Mutational analysis of a minibinder against an Alteromonas DUF2750 protein

The surface covered by the binder comprised an exposed β-strand, a nearby helix and the adjoining loops of a DUF2750 domain-containing protein from Alteromonas. The binder, a 94-residue miniprotein, laid its sixth strand alongside the target strand, with its fourth and fifth strands reaching toward the helix. All structures were modelled, and every statement about binding rests on a computed assessment of the interface, not on a measurement.

Target sequence: MFPETVADKLTDAVIEQAMRLSAEERQELVVSYIAKANEIWLVQGNEGFVMFENGDSVQLPVFPHKDLAQKFVDINEIVGQCTNVALYEFTQTWLPGLEKNGVELVMFPTTSDVENLVMTAEDLAAALNGN

Starting binder: EEEEEEFYYEVEEEEDEDYYIFTVYIYDRETGRLVARIVLRFPKRFYRRVIIRRVRVTATENGENITYMIFIFLHIEIGRKRYLLVILPIVRRQ

Each design was made from, and compared with, the best design at that point, termed the parent. All mutations were in the binder.

(1) Ile38Ser with Leu88Asn ranked far below the starting design, and no reliable binding mode emerged. Binder Ile38 had only grazed target Glu47, whereas Leu88 had formed a backbone hydrogen bond with target Phe49 and rested against Met51. A polar amide probably suited that hydrophobic patch poorly, although the two mutations were not separated.

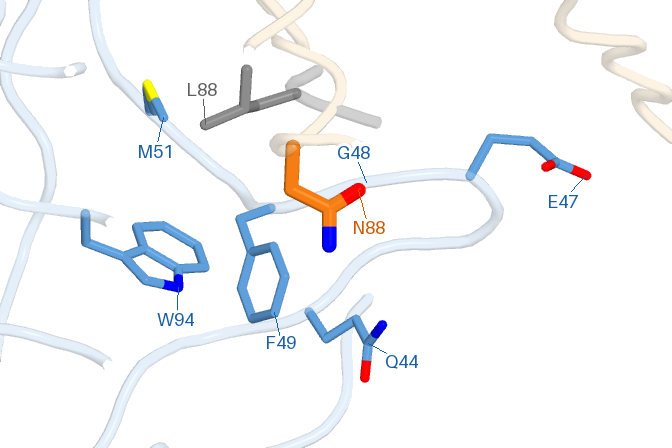
Leu88Asn near target Phe49, Met51 and Trp94, with the old side chain gray, the new one orange and target residues blue. Dashes in these pictures mark polar contacts in a single prediction; the description keeps to bonds found in a majority of the models.

(2) Asn62Ala with Ile90Val underperformed in silico. Binder position 62 had no persistent contact with either side chain. Ile90 had lain against target Phe49 and Trp94, and valine, a carbon shorter, held neither. The lost reach was the likelier cause.

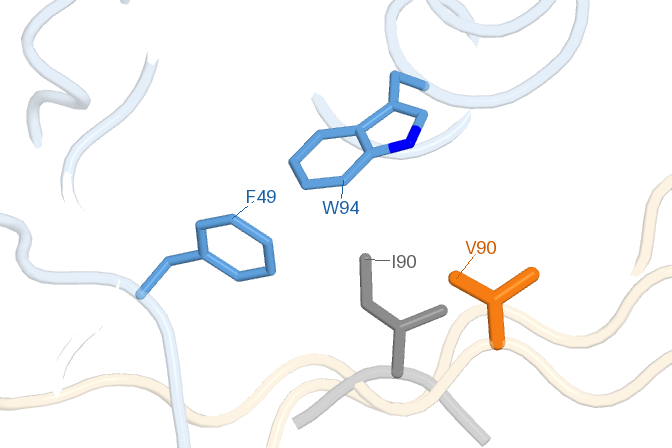
Ile90Val beside target Phe49 and Trp94.

(3) Met69Ile with Phe71Tyr ranked much worse, and the complex could not be modelled with confidence. On the binder's fifth strand, Met69 had covered target Gly97, while Phe71 had nestled among target Met51, Asn101 and Val103. Either a β-branched residue against the helix or a hydroxyl in that largely nonpolar site could have been responsible.

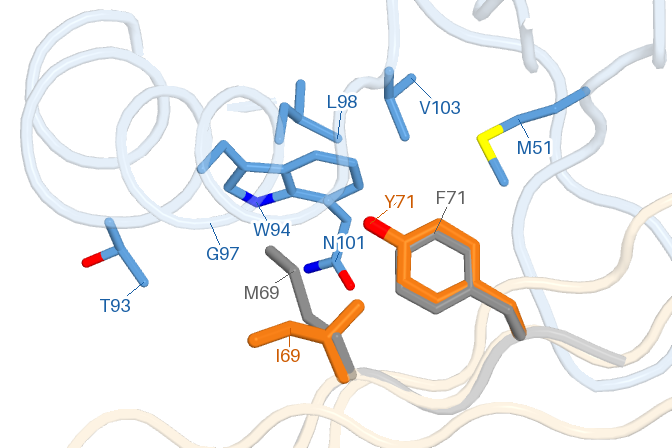
Phe71Tyr and Met69Ile, laid onto the parent's pose, near target Met51, Gly97, Asn101 and Val103.

(4) Tyr83Arg with Ile90Leu outperformed the starting design in silico and became the parent. Binder Tyr83 had merely brushed target Asn76; arginine hydrogen-bonded to that residue's backbone, and binder Lys81 gained a salt bridge with target Glu77. Leu90 kept target Trp94 but gave up Phe49. A long, positive side chain plausibly suited the region around Glu77, but the gain belonged to the pair.

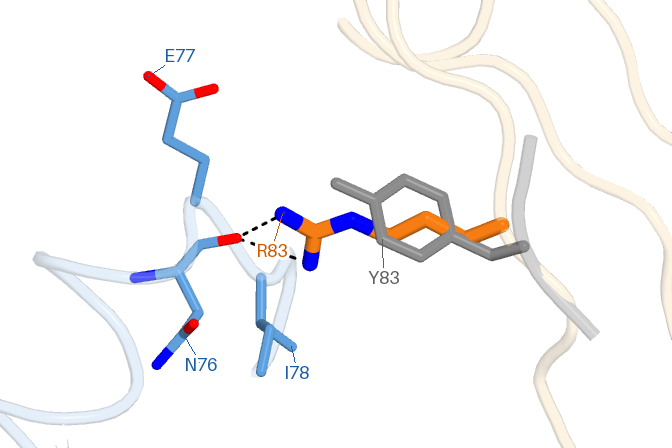
Tyr83Arg beside target Asn76, Glu77 and Ile78.

(5) Val86Ala was predicted to bind far more weakly. In the middle of the binder's sixth strand, Val86 had paired its backbone with target Met51 and packed against Met51 and Val58. Alanine made only glancing contact with target Phe49 and Met51, and a new contact between binder Phe71 and target Leu98 did not compensate. Valine's branches apparently helped to seat the strand.

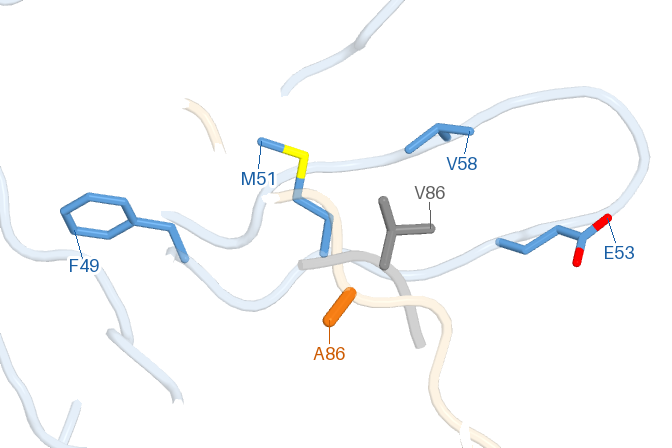
Val86Ala among target Phe49, Met51, Glu53 and Val58.

(6) Arg56Ser ranked much lower. Arg56, on the fourth strand, had hydrogen-bonded to the backbone of target Asn101. Serine still bonded to Asn101, but the binder shifted. Its Phe42, Arg54 and Val57 found new contacts, while its Leu40 left target Glu47, Tyr47 left target Val79 and Thr58 lost its hydrogen bond to Asn101. Arginine's length may have allowed it to reach the helix without displacing the rest.

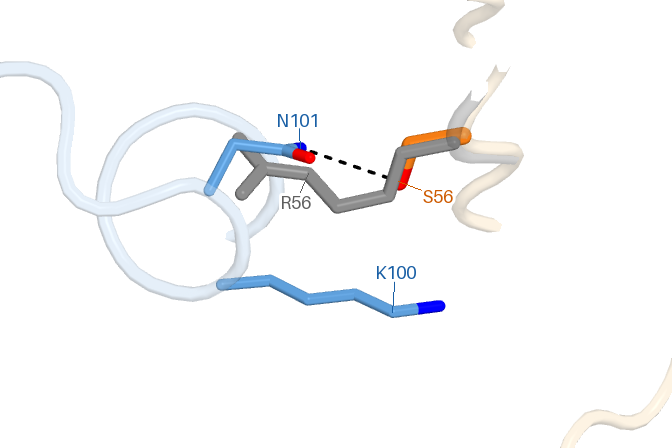
Arg56Ser near target Lys100 and Asn101, with the old binder laid onto the new pose.

(7) Met69Phe ranked better and was carried forward. Methionine had packed on target Gly97; phenylalanine retained that contact and added Trp94. Glycine leaves an open patch on a helix, and a flat ring probably filled it while extending to the neighbouring tryptophan.

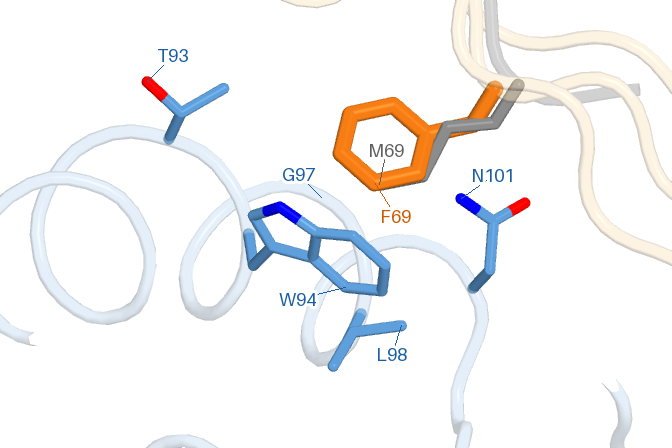
Met69Phe against target Trp94 and Gly97.

(8) Arg92Val left the ranking essentially unchanged, so the parent was kept. Near the binder's C-terminus, Arg92 had lain against target Glu89 and formed a salt bridge with it, whereas valine had no lasting partner. The ion pair seemed to contribute little, as is common at the watery rim of an interface.

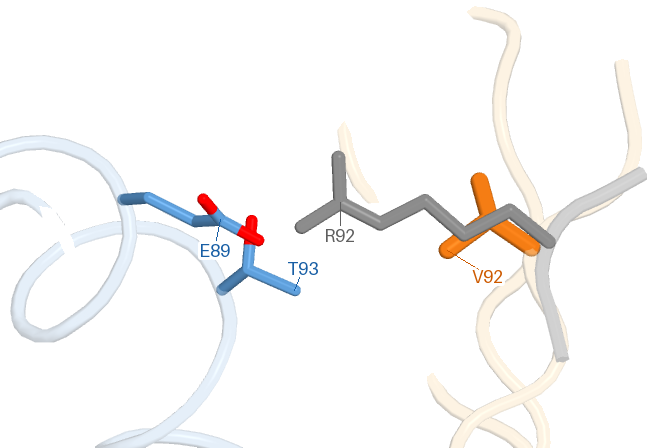
Arg92Val near target Glu89 and Thr93.

(9) Val86Phe underperformed by a wide margin in silico. Valine had touched target Met51, Glu53 and Val58; phenylalanine touched only Met51 and lost the backbone hydrogen bond to it. Binder Phe73 also parted from target Glu53, and Lys81 from Glu77. The ring was probably too bulky for a site where alanine had seemed too small.

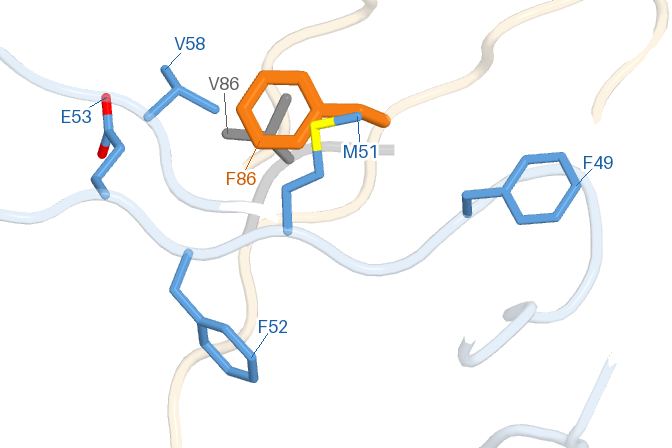
Val86Phe among target Met51, Glu53 and Val58.

(10) Val86Pro also ranked far worse, yielding no dependable model of the complex. Proline lacks an amide hydrogen and constrains the backbone, so it was presumably incompatible with the strand pairing that valine had made with target Met51.

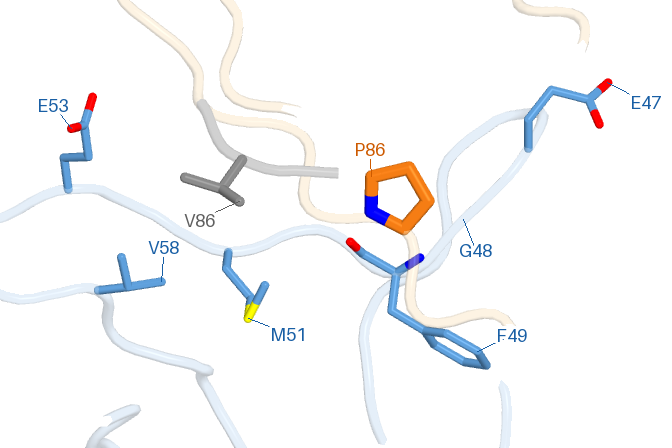
Val86Pro, laid onto the parent's pose, near target Phe49, Met51 and Val58.

(11) Arg83His ranked lower than the parent. Arginine had hydrogen-bonded to the backbones of target Asn76 and Glu77. Histidine made no stable contact, and the salt bridge from binder Lys81 to target Glu77 disappeared. Being shorter and mostly uncharged, histidine was probably a poorer partner for those carbonyls.

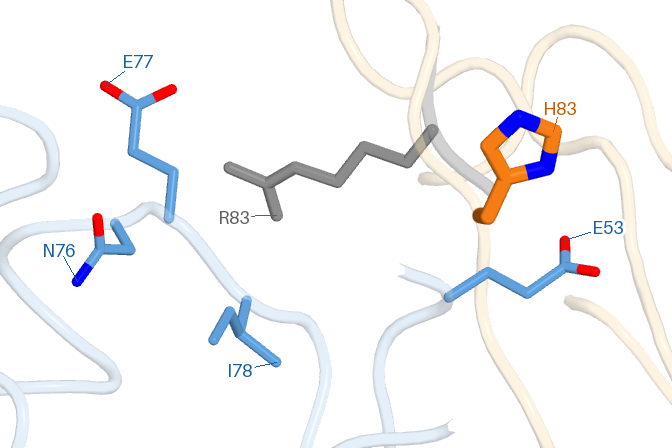
Arg83His near target Asn76 and Glu77.

(12) Arg54Asp with Leu88Ile was predicted to bind much more weakly. Aspartate removed the salt bridge from binder Arg54 to target Glu53 and put a like charge in its place. Ile88 retained target Met51 but lost Trp94 and the backbone bond to Phe49, while binder Val86 lost target Val58. Charge repulsion and altered branching were both plausible causes.

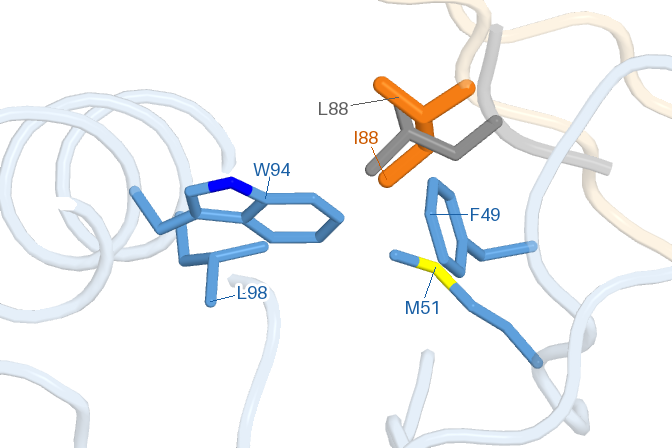
Leu88Ile beside target Phe49, Met51 and Trp94.

(13) Arg83Phe underperformed the parent in silico. The ring could not replace arginine's hydrogen bonds to target Asn76 and Glu77, and only skimmed target Met51 and Phe52. Together with the tyrosine and histidine models, this suggested that position 83 needed a long, flexible hydrogen-bond donor.

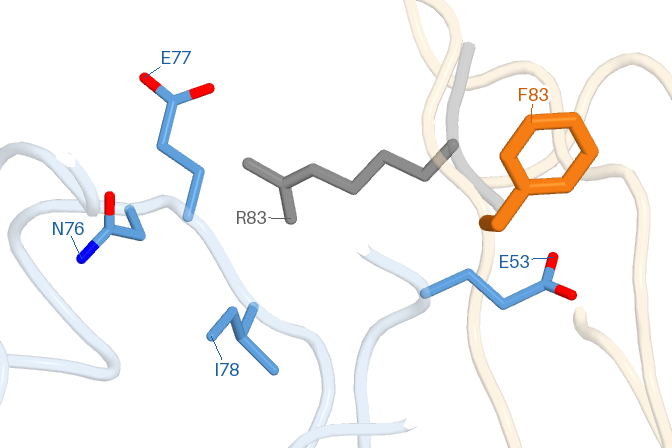
Arg83Phe near target Glu53, Asn76 and Glu77.

(14) Arg83His with Val86Ile ranked far lower. His83 again lacked a stable partner. Ile86 packed on target Met51 but lost the backbone bond to it, along with target Glu53 and Val58. Because Arg83His alone had cost less, even one extra carbon at position 86 appeared to be unfavourable.

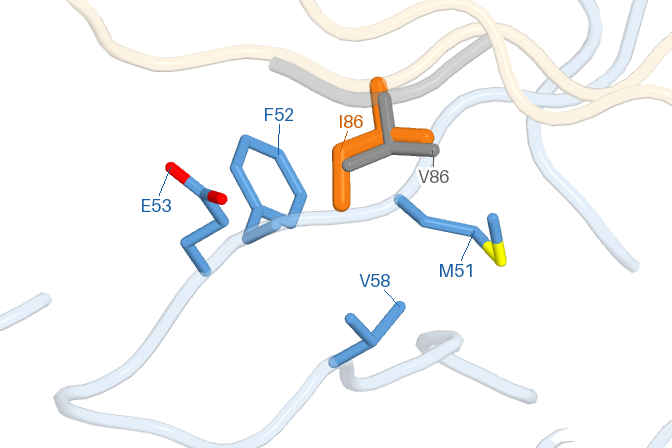
Val86Ile among target Met51, Glu53 and Val58.

(15) Arg53His with Leu84Met ranked much worse, with no trustworthy placement of the binder. Both original residues had engaged target Glu53, binder Arg53 through a salt bridge and Leu84 through packing. Weakening the charge pairing may have mattered, but the contribution of each mutation remained unresolved.

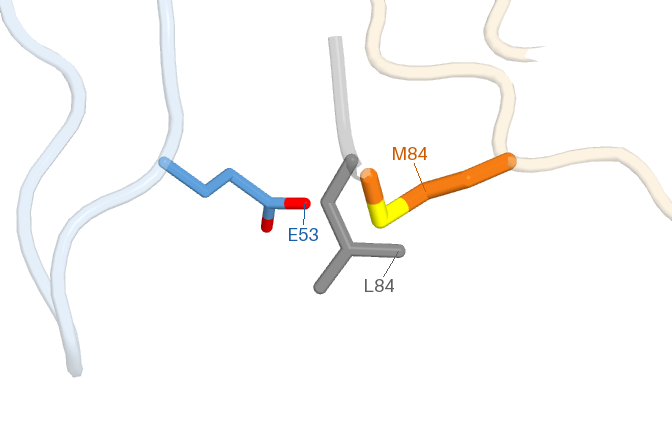
Leu84Met, laid onto the parent's pose, beside target Glu53.

(16) Ile87Leu was predicted to bind more tightly and replaced the parent. Isoleucine had packed on target Gly48 and Val50. Leucine kept Val50, and the adjacent binder Pro89 now met Gly48. Moving the branch away from the backbone may have let the strand settle, though so modest an exchange of contacts did not clearly explain the gain.

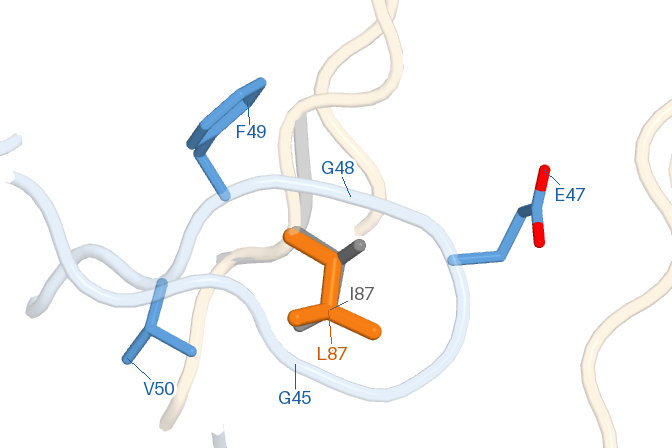
Ile87Leu beside target Gly48 and Val50.

(17) Asn62Gln with Pro89Phe ranked higher and was retained. Binder Asn62, which in this parent hydrogen-bonded to target Thr93, gave way to a longer amide that bonded to the backbone of target Gln92. Phe89 covered target Glu47 as well as proline's partner, Gly48, which binder Leu87 now also touched. Broader coverage of the glycine and its adjoining loop may have helped, but neither mutation was tested alone.

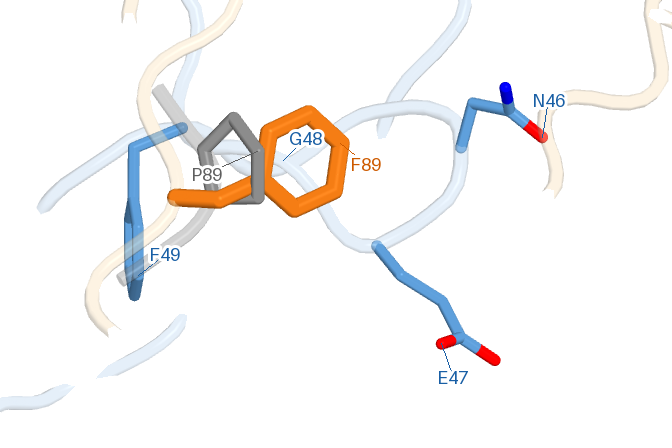
Pro89Phe beside target Glu47 and Gly48.

Design 17 was the best overall. It carried Asn62Gln, Met69Phe, Tyr83Arg, Ile87Leu, Pro89Phe and Ile90Leu, ranked far better than the starting design and had a confidently predicted interface.

Final binder: EEEEEEFYYEVEEEEDEDYYIFTVYIYDRETGRLVARIVLRFPKRFYRRVIIRRVRVTATEQGENITYFIFIFLHIEIGRKRRLLVLLFLVRRQ

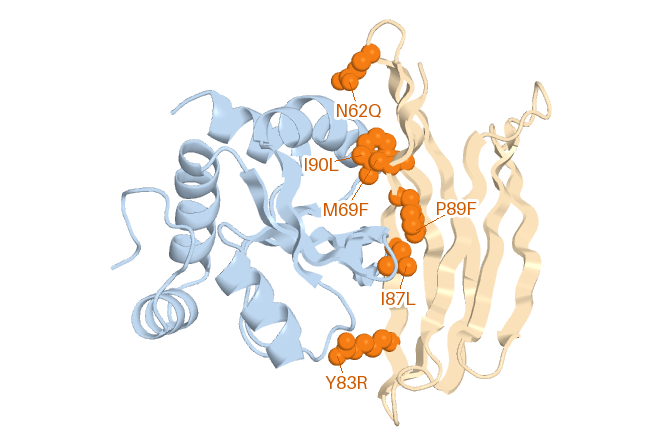
The final complex, with the target pale blue, the binder pale orange and side chains that differ from the start as orange spheres.

Overall, the predictions favored a binder strand paired with the backbone of target Phe49 and Met51 and lined with closely fitted hydrophobic side chains. Binder position 86 was best filled by valine, against target Met51 and Val58. The best design had leucines at 87, 88 and 90, covering target Val50, Met51 and Trp94, and phenylalanine at 89 over target Glu47 and Gly48. Along the target helix, phenylalanine was preferred at binder position 69, against Trp94 and Gly97, and was retained at 71, among Met51, Asn101 and Val103.

Around this core, the predictions favored long, basic side chains: binder Arg83 toward the backbone of target Asn76, Lys81 toward Glu77, and Arg53 and Arg54 toward Glu53. Arginine was also preferred to serine at binder position 56, whereas the salt bridge to target Glu89 appeared dispensable. The changes to avoid, by prediction, were a smaller, larger or backbone-restricting residue at 86, a ring at 83 and a short side chain at 56. On the weaker evidence of paired mutations, the models also disfavored asparagine or isoleucine at 88, valine at 90, a hydroxyl on the ring at 71 and loss of positive charge facing target Glu53.